# Fitting a minibinder to a helical face of a hemerythrin-like protein

How do you cover an oily surface that has charges scattered along its edge? That is the problem posed by this hemerythrin-like domain-containing protein from Planctomycetota. Its helices present leucine, valine and aromatic side chains beside arginine, lysine and glutamate. A binder must shield the former from water without stranding the latter.

Target sequence: MNDVPPLFTRVDISAGSAGPPARSSPAGDLSETNRLLQEMVAQQRRSCDLLTELLAQVSLQQRQRAAELKTWKEANPELATSCRRAAESLSKVHTEFLASIAQEAAENADDFTDSEYALGEFIDRYGPRLAHFNGVLQLFAQLGAPLPPSEASAEG

Starting binder, 65 residues in three helices: DEEEILKELRNFFSEMLEELSKNPNSKFGVEELKAFMSEFDELEKQGKLREFVKAFIKFSTKPSN

Predicted starting complex, target first:
Amino acid sequence: MNDVPPLFTRVDISAGSAGPPARSSPAGDLSETNRLLQEMVAQQRRSCDLLTELLAQVSLQQRQRAAELKTWKEANPELATSCRRAAESLSKVHTEFLASIAQEAAENADDFTDSEYALGEFIDRYGPRLAHFNGVLQLFAQLGAPLPPSEASAEG
Amino acid sequence: DEEEILKELRNFFSEMLEELSKNPNSKFGVEELKAFMSEFDELEKQGKLREFVKAFIKFSTKPSN
């Protein structure tokens, strides 16, 4: 015999007449969300269109630059060889210069910890020269890079 | 323009040579840099330096948009 009816089986959780806490505006929230999503889609579409144009321009410019380099190397094979040798020599110089800078930094590490000016002076002394060196080295490497080996199948 | 670029390159490499010469561990790099600078002088005597400088200028400008 278990006939006790539950006195509070149904909890009236809705004090529905208590409603001074105003309900939010769910229809407005959905409408605003749809507007923002449409705006995001439009901006994403614009971004994709711009990226597509940029990729096309970069690809064309890269191919034109490669063709111009190839034409220059074929017209100036001795200069291209000289640039390759220069790039090889400058790469070794760059490595030794970096090693010398690293050794100096290791020997003076305590000075850099003790003085803010010591590290700043060190960076000012070597930073701009390293950046300029890298730019010059890269250019010699491009001018001296050997032509691709796929040329062998063109004469057949 | 082209003589100024050559002057700046020669000055830059001369300054690098001086810096490397102060470090006794950089003897190999000093010899490599001197050999490179001698090649520059030889290209000038052969009259090929103008063509090099034109290529240097043309291919050193980056396309930017």

Every structure and binding outcome here comes from computer prediction, and none has been measured. Each variant is compared with the parent, the best design so far. All changes are in the binder, so p.Asn23Ser replaces the binder's Asn23 with serine.

## Variant 1

Q: What happens to predicted affinity when p.Asn23Ser, p.Leu33Val, p.Glu51Val and p.Phe52Ile are introduced?

A: It falls steeply, and the parent stays. In the parent, binder Phe52 in helix 3 rests against target Leu79, Cys83, Phe140 and Leu143. Binder Glu51 and Asn23 hydrogen-bond to target Trp72 and Ser100 respectively, while binder Leu33 only grazes the surface. The variant cannot be placed reliably, so its contacts are unknown. Losing the ring is one plausible cause among several.

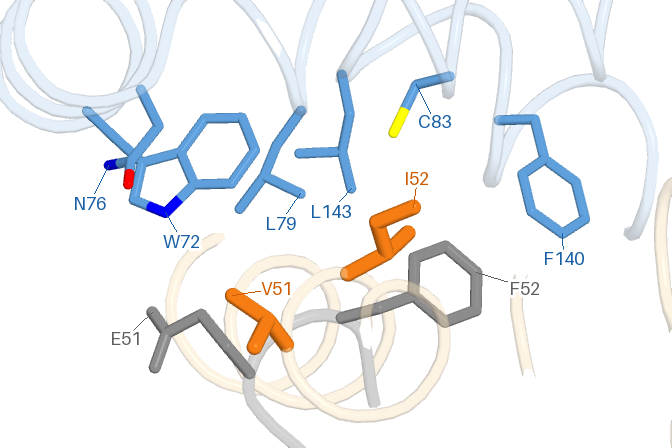
p.Phe52Ile and p.Glu51Val near target Trp72, Leu79 and Phe140, with old side chains gray, new ones orange and target residues blue. Dashes in these pictures mark polar contacts in a single prediction; the text goes by what most predictions agree on, which may be fewer bonds.

## Variant 2

Q: Is complex formation predicted to be favoured or disfavoured by p.Gly29Ala and p.Met37Leu?

A: Favoured, and both changes are carried forward. Binder Gly29 in helix 2 offers only a backbone hydrogen bond to target Glu96, whereas alanine packs against that residue. Alanine also suits a helix better than glycine does. Binder position 37 has no lasting contact either way. Elsewhere, binder Phe13 gains target Phe133 and binder Phe56 gains target Val136, perhaps outweighing lost contacts with target Phe97 and Ser100.

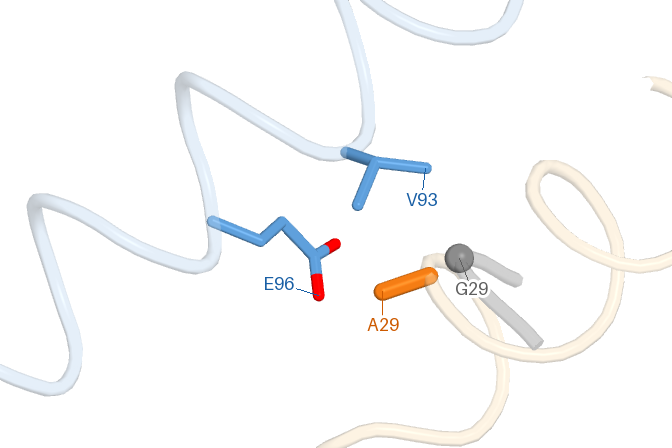
p.Gly29Ala beside target Val93 and Glu96.

## Variant 3

Q: Up, down or flat: predicted binding after p.Val53Ala, p.Phe56Tyr, p.Lys58Arg and p.Lys62Asp?

A: Up, and this becomes the parent. Binder Lys62, just past helix 3, lies against target Arg65, positive beside positive. Aspartate makes no stable contact there, so any benefit probably comes from relieved repulsion. Binder Tyr56 keeps target Leu139 but gives up Val136. Binder position 58 still brushes target Glu68, and position 53 stays off the interface. No change can be credited alone.

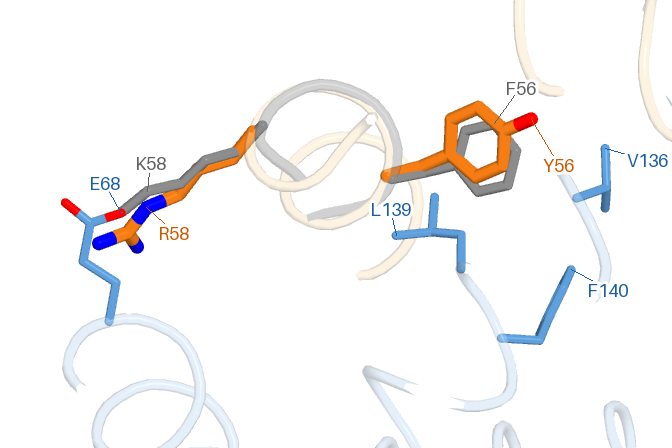
p.Phe56Tyr and p.Lys58Arg with target Glu68, Val136 and Leu139.

## Variant 4

Q: How does predicted affinity respond to p.Ser26Gly, p.Ala29Ser, p.Tyr56Phe and p.Phe59Tyr?

A: It drops sharply, and the changes are discarded. Binder Phe59 in helix 3 nestles among target Arg65, Glu68, Leu69, Trp72 and Leu143; tyrosine keeps these except Trp72. Yet binder Ser29 hydrogen-bonds to target Glu96 and meets Val93, binder Phe56 adds target Phe140, and position 26 remains marginal. The contacts hardly explain so large a drop, though burying new hydroxyl groups may carry a cost.

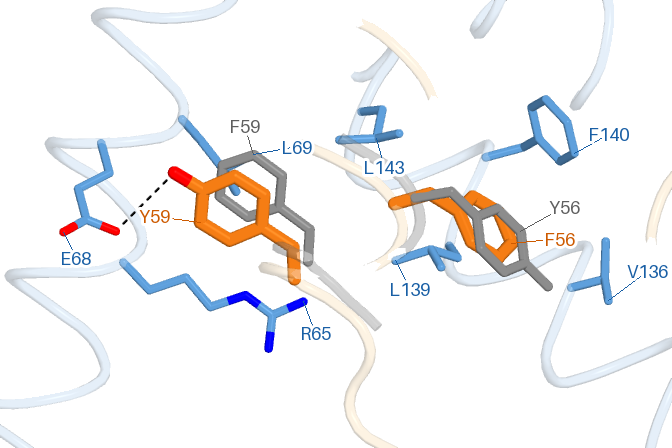
p.Phe59Tyr and p.Tyr56Phe among target Arg65, Leu69, Leu139 and Phe140.

## Variant 5

Q: Do p.Phe13Asn, p.Glu19Leu, p.Tyr56Ile and p.Phe59Met favour or disfavour the modelled complex?

A: They strongly disfavour it, and the parent stands. No trustworthy pose emerges, so consider what is removed. Binder Phe13 in helix 1 covers target Leu90, Phe133 and Val136, an oily patch ill suited to asparagine. Leucine cannot replace the salt bridge from binder Glu19 to target Arg129. The helix 3 rings that meet target Leu139 and Leu69 disappear too.

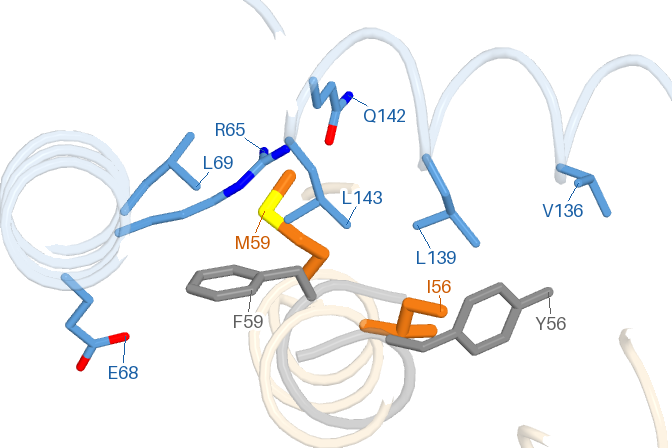
p.Phe59Met and p.Tyr56Ile near target Arg65, Leu69 and Leu139.

## Variant 6

Q: Is predicted binding up, down or flat with p.Phe28Ile and p.Arg58Asn?

A: Essentially flat, so the parent is retained. Binder Phe28, at the start of helix 2, leans on target Lys92 and Glu96, while isoleucine reaches only Glu96. Binder position 58 skims target Glu68 with either side chain. New packing on target Val93 and Ser89 may compensate, or this ring on the polar rim may simply matter little.

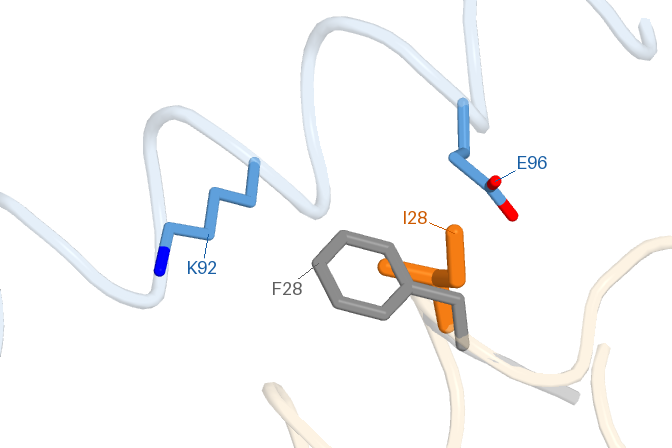
p.Phe28Ile beside target Lys92 and Glu96.

## Variant 7

Q: What becomes of predicted affinity with p.Met16Arg and p.Phe52Tyr?

A: It falls, and neither change is kept. Binder Met16 in helix 1 lies against target Phe97 and Phe133. Arginine gives up that packing and brings a positive charge near target Arg129, a likely double penalty. Binder Tyr52 still meets target Cys83 and Phe140, but both it and binder Glu51 lose target Leu79.

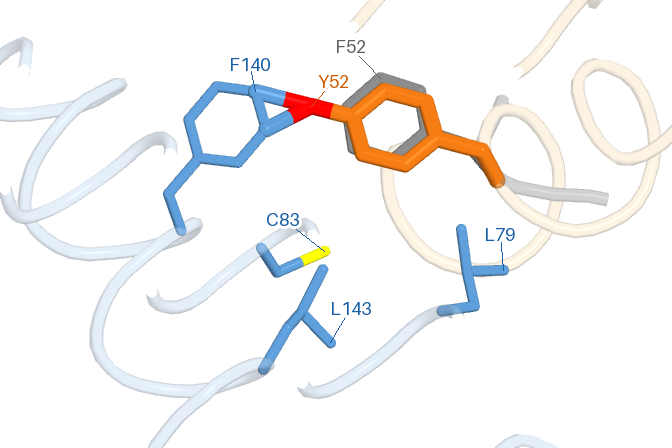
p.Phe52Tyr with target Leu79, Cys83, Phe140 and Leu143.

## Variant 8

Q: Is the predicted complex favoured or disfavoured by p.Phe13Trp, p.Leu43Val, p.Lys48Phe and p.Phe52Gln?

A: Heavily disfavoured; the parent remains. The variant has no dependable pose, so we can only reason from the parent. Tryptophan may crowd the site of binder Phe13, and glutamine is a polar substitute for binder Phe52 against target Cys83 and Phe140. Binder Leu43, which touches target Leu79, is shortened, and the salt bridge from binder Lys48 to target Glu78 becomes impossible.

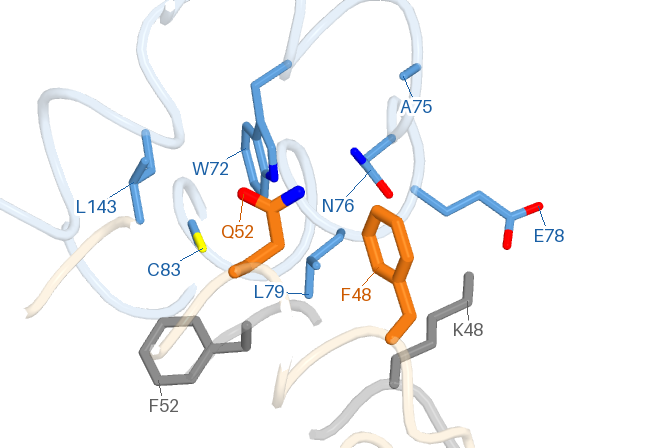
p.Phe52Gln and p.Lys48Phe near target Glu78, Leu79 and Cys83, with the variant overlaid on the parent's pose.

## Variant 9

Q: Up, down or flat: expected binding after p.Glu19Trp, p.Glu32Lys, p.Phe36Ile and p.Phe52Lys?

A: Down, so the parent continues. Binder Trp19 finds target Phe97, Ser100 and Tyr126 but sacrifices the salt bridge to Arg129. In helix 2, binder Lys32 turns attraction to target Lys92 into likely repulsion, and binder Ile36 falls short of target Phe140. Binder Lys52 hydrogen-bonds to target Ser82, yet places a charged side chain against nonpolar Cys83 and Phe140.

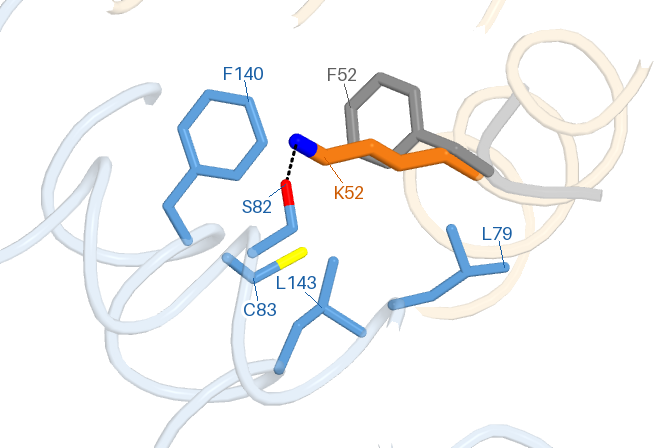
p.Phe52Lys with target Ser82, Cys83 and Phe140.

## Variant 10

Q: What happens to computed affinity on introducing p.Phe13Tyr, p.Ala35Ile, p.Lys48Gln and p.Phe59Val?

A: It falls a long way, and the variant is set aside. Binder Val59 abandons target Arg65, Glu68, Leu69 and Trp72, settling by Leu139, Gln142 and Leu143. Valine is presumably too short to span the ring's site. Binder Tyr13 keeps its partners but brings a hydroxyl to an oily patch. Binder Gln48 trades the bridge to target Glu78 for packing on Leu79, and position 35 stays peripheral.

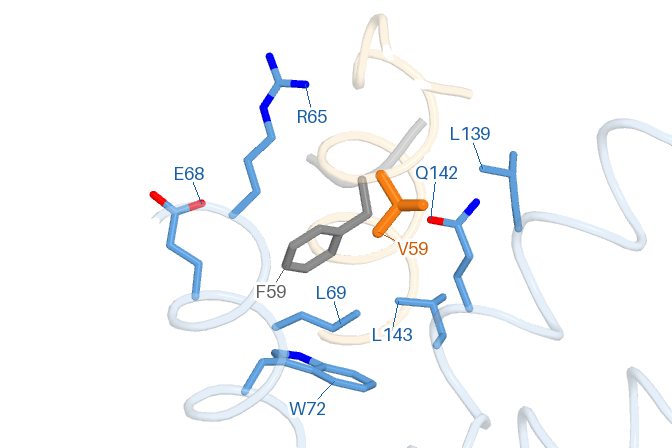
p.Phe59Val among target Arg65, Leu69, Trp72, Leu139 and Leu143.

## Variant 11

Q: In the prediction, do p.Phe12Gln and p.Glu39Gln favour or disfavour binding?

A: They disfavour it, and both are dropped. Binder Phe12 in helix 1 contacts target His132 and Phe133, whereas glutamine holds only His132. In helix 2, neutralising binder Glu39 removes its salt bridge to target Arg85 and leaves only glancing contact. Either loss could account for the decline.

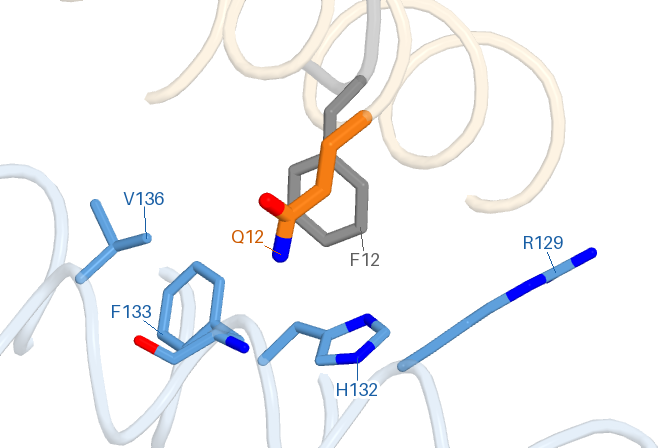
p.Phe12Gln beside target His132 and Phe133.

## Variant 12

Q: Does predicted binding go up, go down or stay flat with p.Glu19Asp and p.Phe52Lys?

A: Far down, leaving the parent in place. Binder Asp19 preserves the salt bridge to target Arg129, so suspicion falls on binder Lys52. It again loses target Leu79 and hydrogen-bonds to Ser82, probably poor payment for drawing a charge out of water. The contacts do not explain why this variant suffers more than variant 9, which shares the lysine.

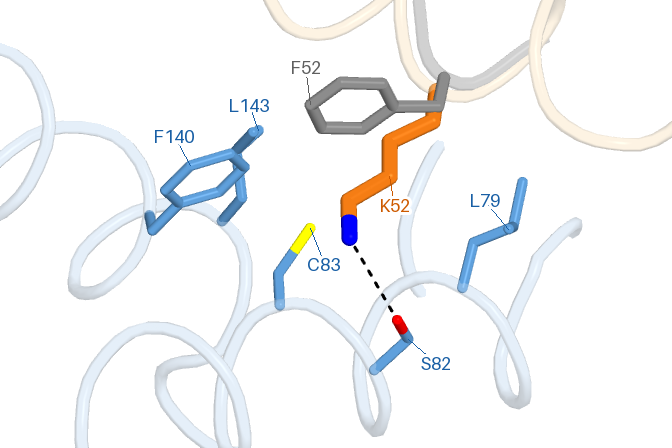
p.Phe52Lys near target Leu79, Ser82, Cys83 and Phe140.

## Variant 13

Q: How does predicted affinity change with p.Ser26Leu, p.Phe28Gly, p.Glu44Asn and p.Ala55Val?

A: It rises, and all four changes pass into the new parent. In the loop before helix 2, binder Ser26 scarcely reaches the target, but leucine packs on target Glu96 and Ser100. Binder Val55 in helix 3 offers more nonpolar bulk to the same target Trp72 and Leu143. These are the likeliest contributors, since binder Gly28 gives up packing and position 44 makes no lasting contact. Binder Met16 also gains target Arg129. Several contacts with target Leu79 vanish, suggesting that they are dispensable.

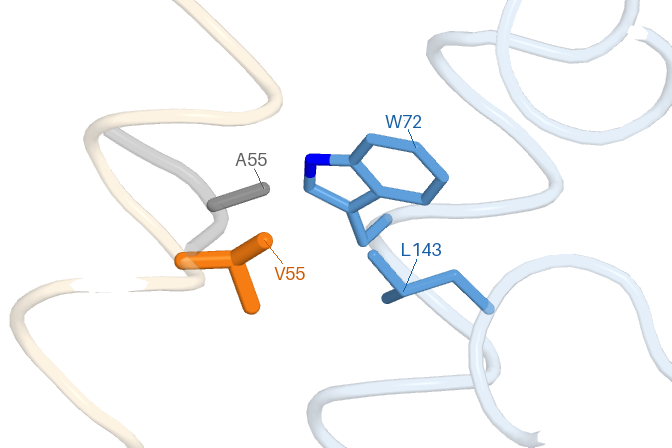
p.Ala55Val against target Trp72 and Leu143.

## Variant 14

Q: Is complex formation expected to be favoured or disfavoured by p.Arg58Ser and p.Ser64His?

A: Neither; it is about the same, and the parent stays. In this parent, binder Arg58 forms a salt bridge with target Glu68, which serine loses. Near the binder's tail, His64 gives up a faint contact with target Gln61. A salt bridge at the edge may be worth little when water solvates both partners well.

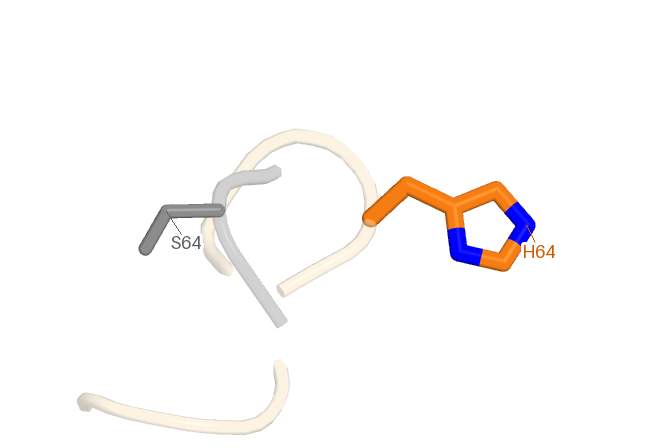
p.Ser64His, with the parent overlaid on the variant's pose and no target residue near enough to draw.

## Variant 15

Q: Up, down or flat: modelled binding after p.Leu26Tyr and p.Phe36Met?

A: Down, and the parent is kept. Binder Tyr26 meets the same target Glu96 and Ser100 as leucine. Binder Met36 retains target Ala86 and Leu90 but misses Phe140, as isoleucine does in variant 9, which suggests that the ring's reach matters. Helix 1 also sheds contacts with target Phe133 and Arg129.

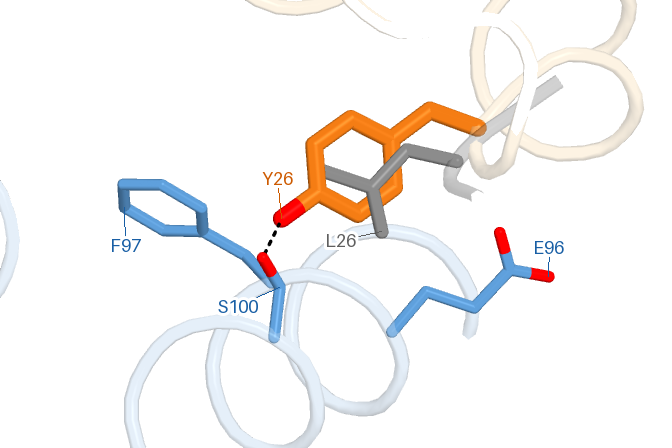
p.Leu26Tyr beside target Glu96, Phe97 and Ser100.

## Variant 16

Q: What happens to predicted affinity with p.Leu9Tyr, p.Leu43Ile, p.Glu51Arg and p.Phe59Val?

A: It plunges, and nothing is carried forward. The variant cannot be positioned with confidence. In the parent, binder Leu9 sits on target Val136, binder Glu51 meets target Trp72 and Asn76, and binder Leu43 merely brushes target Ser82. Binder Phe59 covers target Arg65, Leu69 and Leu139. Valine at that position again accompanies a large loss, though never as the only change.

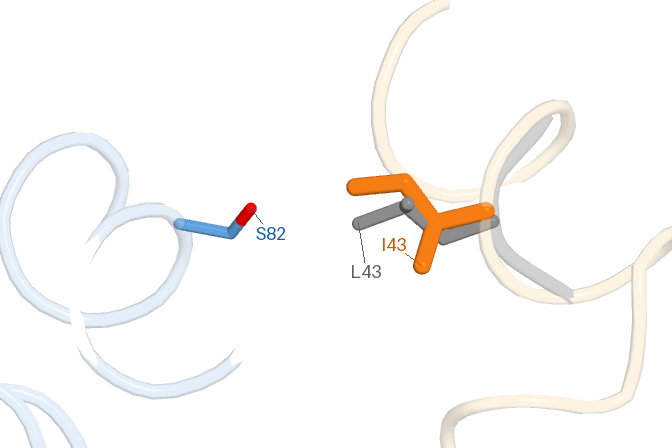
p.Leu43Ile near target Ser82, with the variant overlaid on the parent's pose.

## Variant 17

Q: Do p.Leu9Met, p.Phe13Met, p.Glu39Gln and p.Val55Ile favour or disfavour the predicted complex?

A: They disfavour it greatly, and the parent holds. The binder shifts on the target. Its Met9 and Met13 both land on target Phe140, leaving Val136 and, for position 13, Leu90 and Phe133. Binder Met16 and Leu20 lose target Phe97. Binder Gln39 exchanges the bridge to target Arg85 for a hydrogen bond to Ser82, while binder Ile55 adds target Glu68. Flexible methionines may fail to hold helix 1 in register.

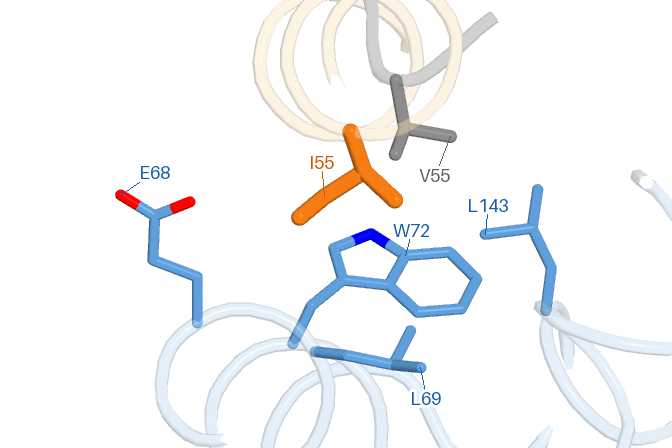
p.Val55Ile with target Glu68, Trp72 and Leu143.

## What this target asks of a binder

The best design is variant 13, which also inherits the changes of variants 2 and 3. Its predicted binding is far better than that of the starting binder, and its interface is modelled with confidence.

Final sequence: DEEEILKELRNFFSEMLEELSKNPNLKGAVEELKAFLSEFDELNKQGKLREFAKVYIRFSTDPSN

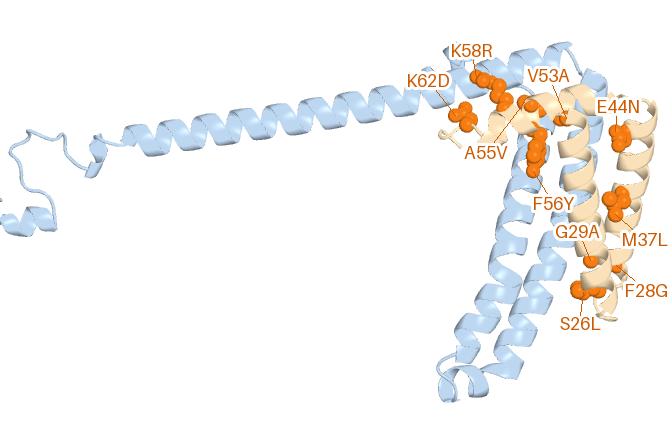
The final complex, with the target pale blue, the binder pale orange and side chains that differ from the start shown as orange spheres.

The predictions favour a nonpolar centre built on phenylalanine. Binder Phe12 and Phe13 cover target Phe133 and its neighbours, supported by binder Leu9, Met16 and Leu20. Binder Phe36 and Phe52 converge on target Phe140, and binder Phe59 covers target Leu69. Every variant replacing one of these rings fares worse, even with tyrosine, although each carries other changes too.

Around that centre, the predictions favour modest nonpolar additions, namely binder Leu26, Ala29 and Val55, and acids at binder positions 19, 32 and 39 facing target Arg129, Lys92 and Arg85. Binder positions 28 and 58 appear tolerant. The models argue against polar or charged side chains on the oily patches, and against positive charges at binder positions 16, 32 and 62, where the target is already positive.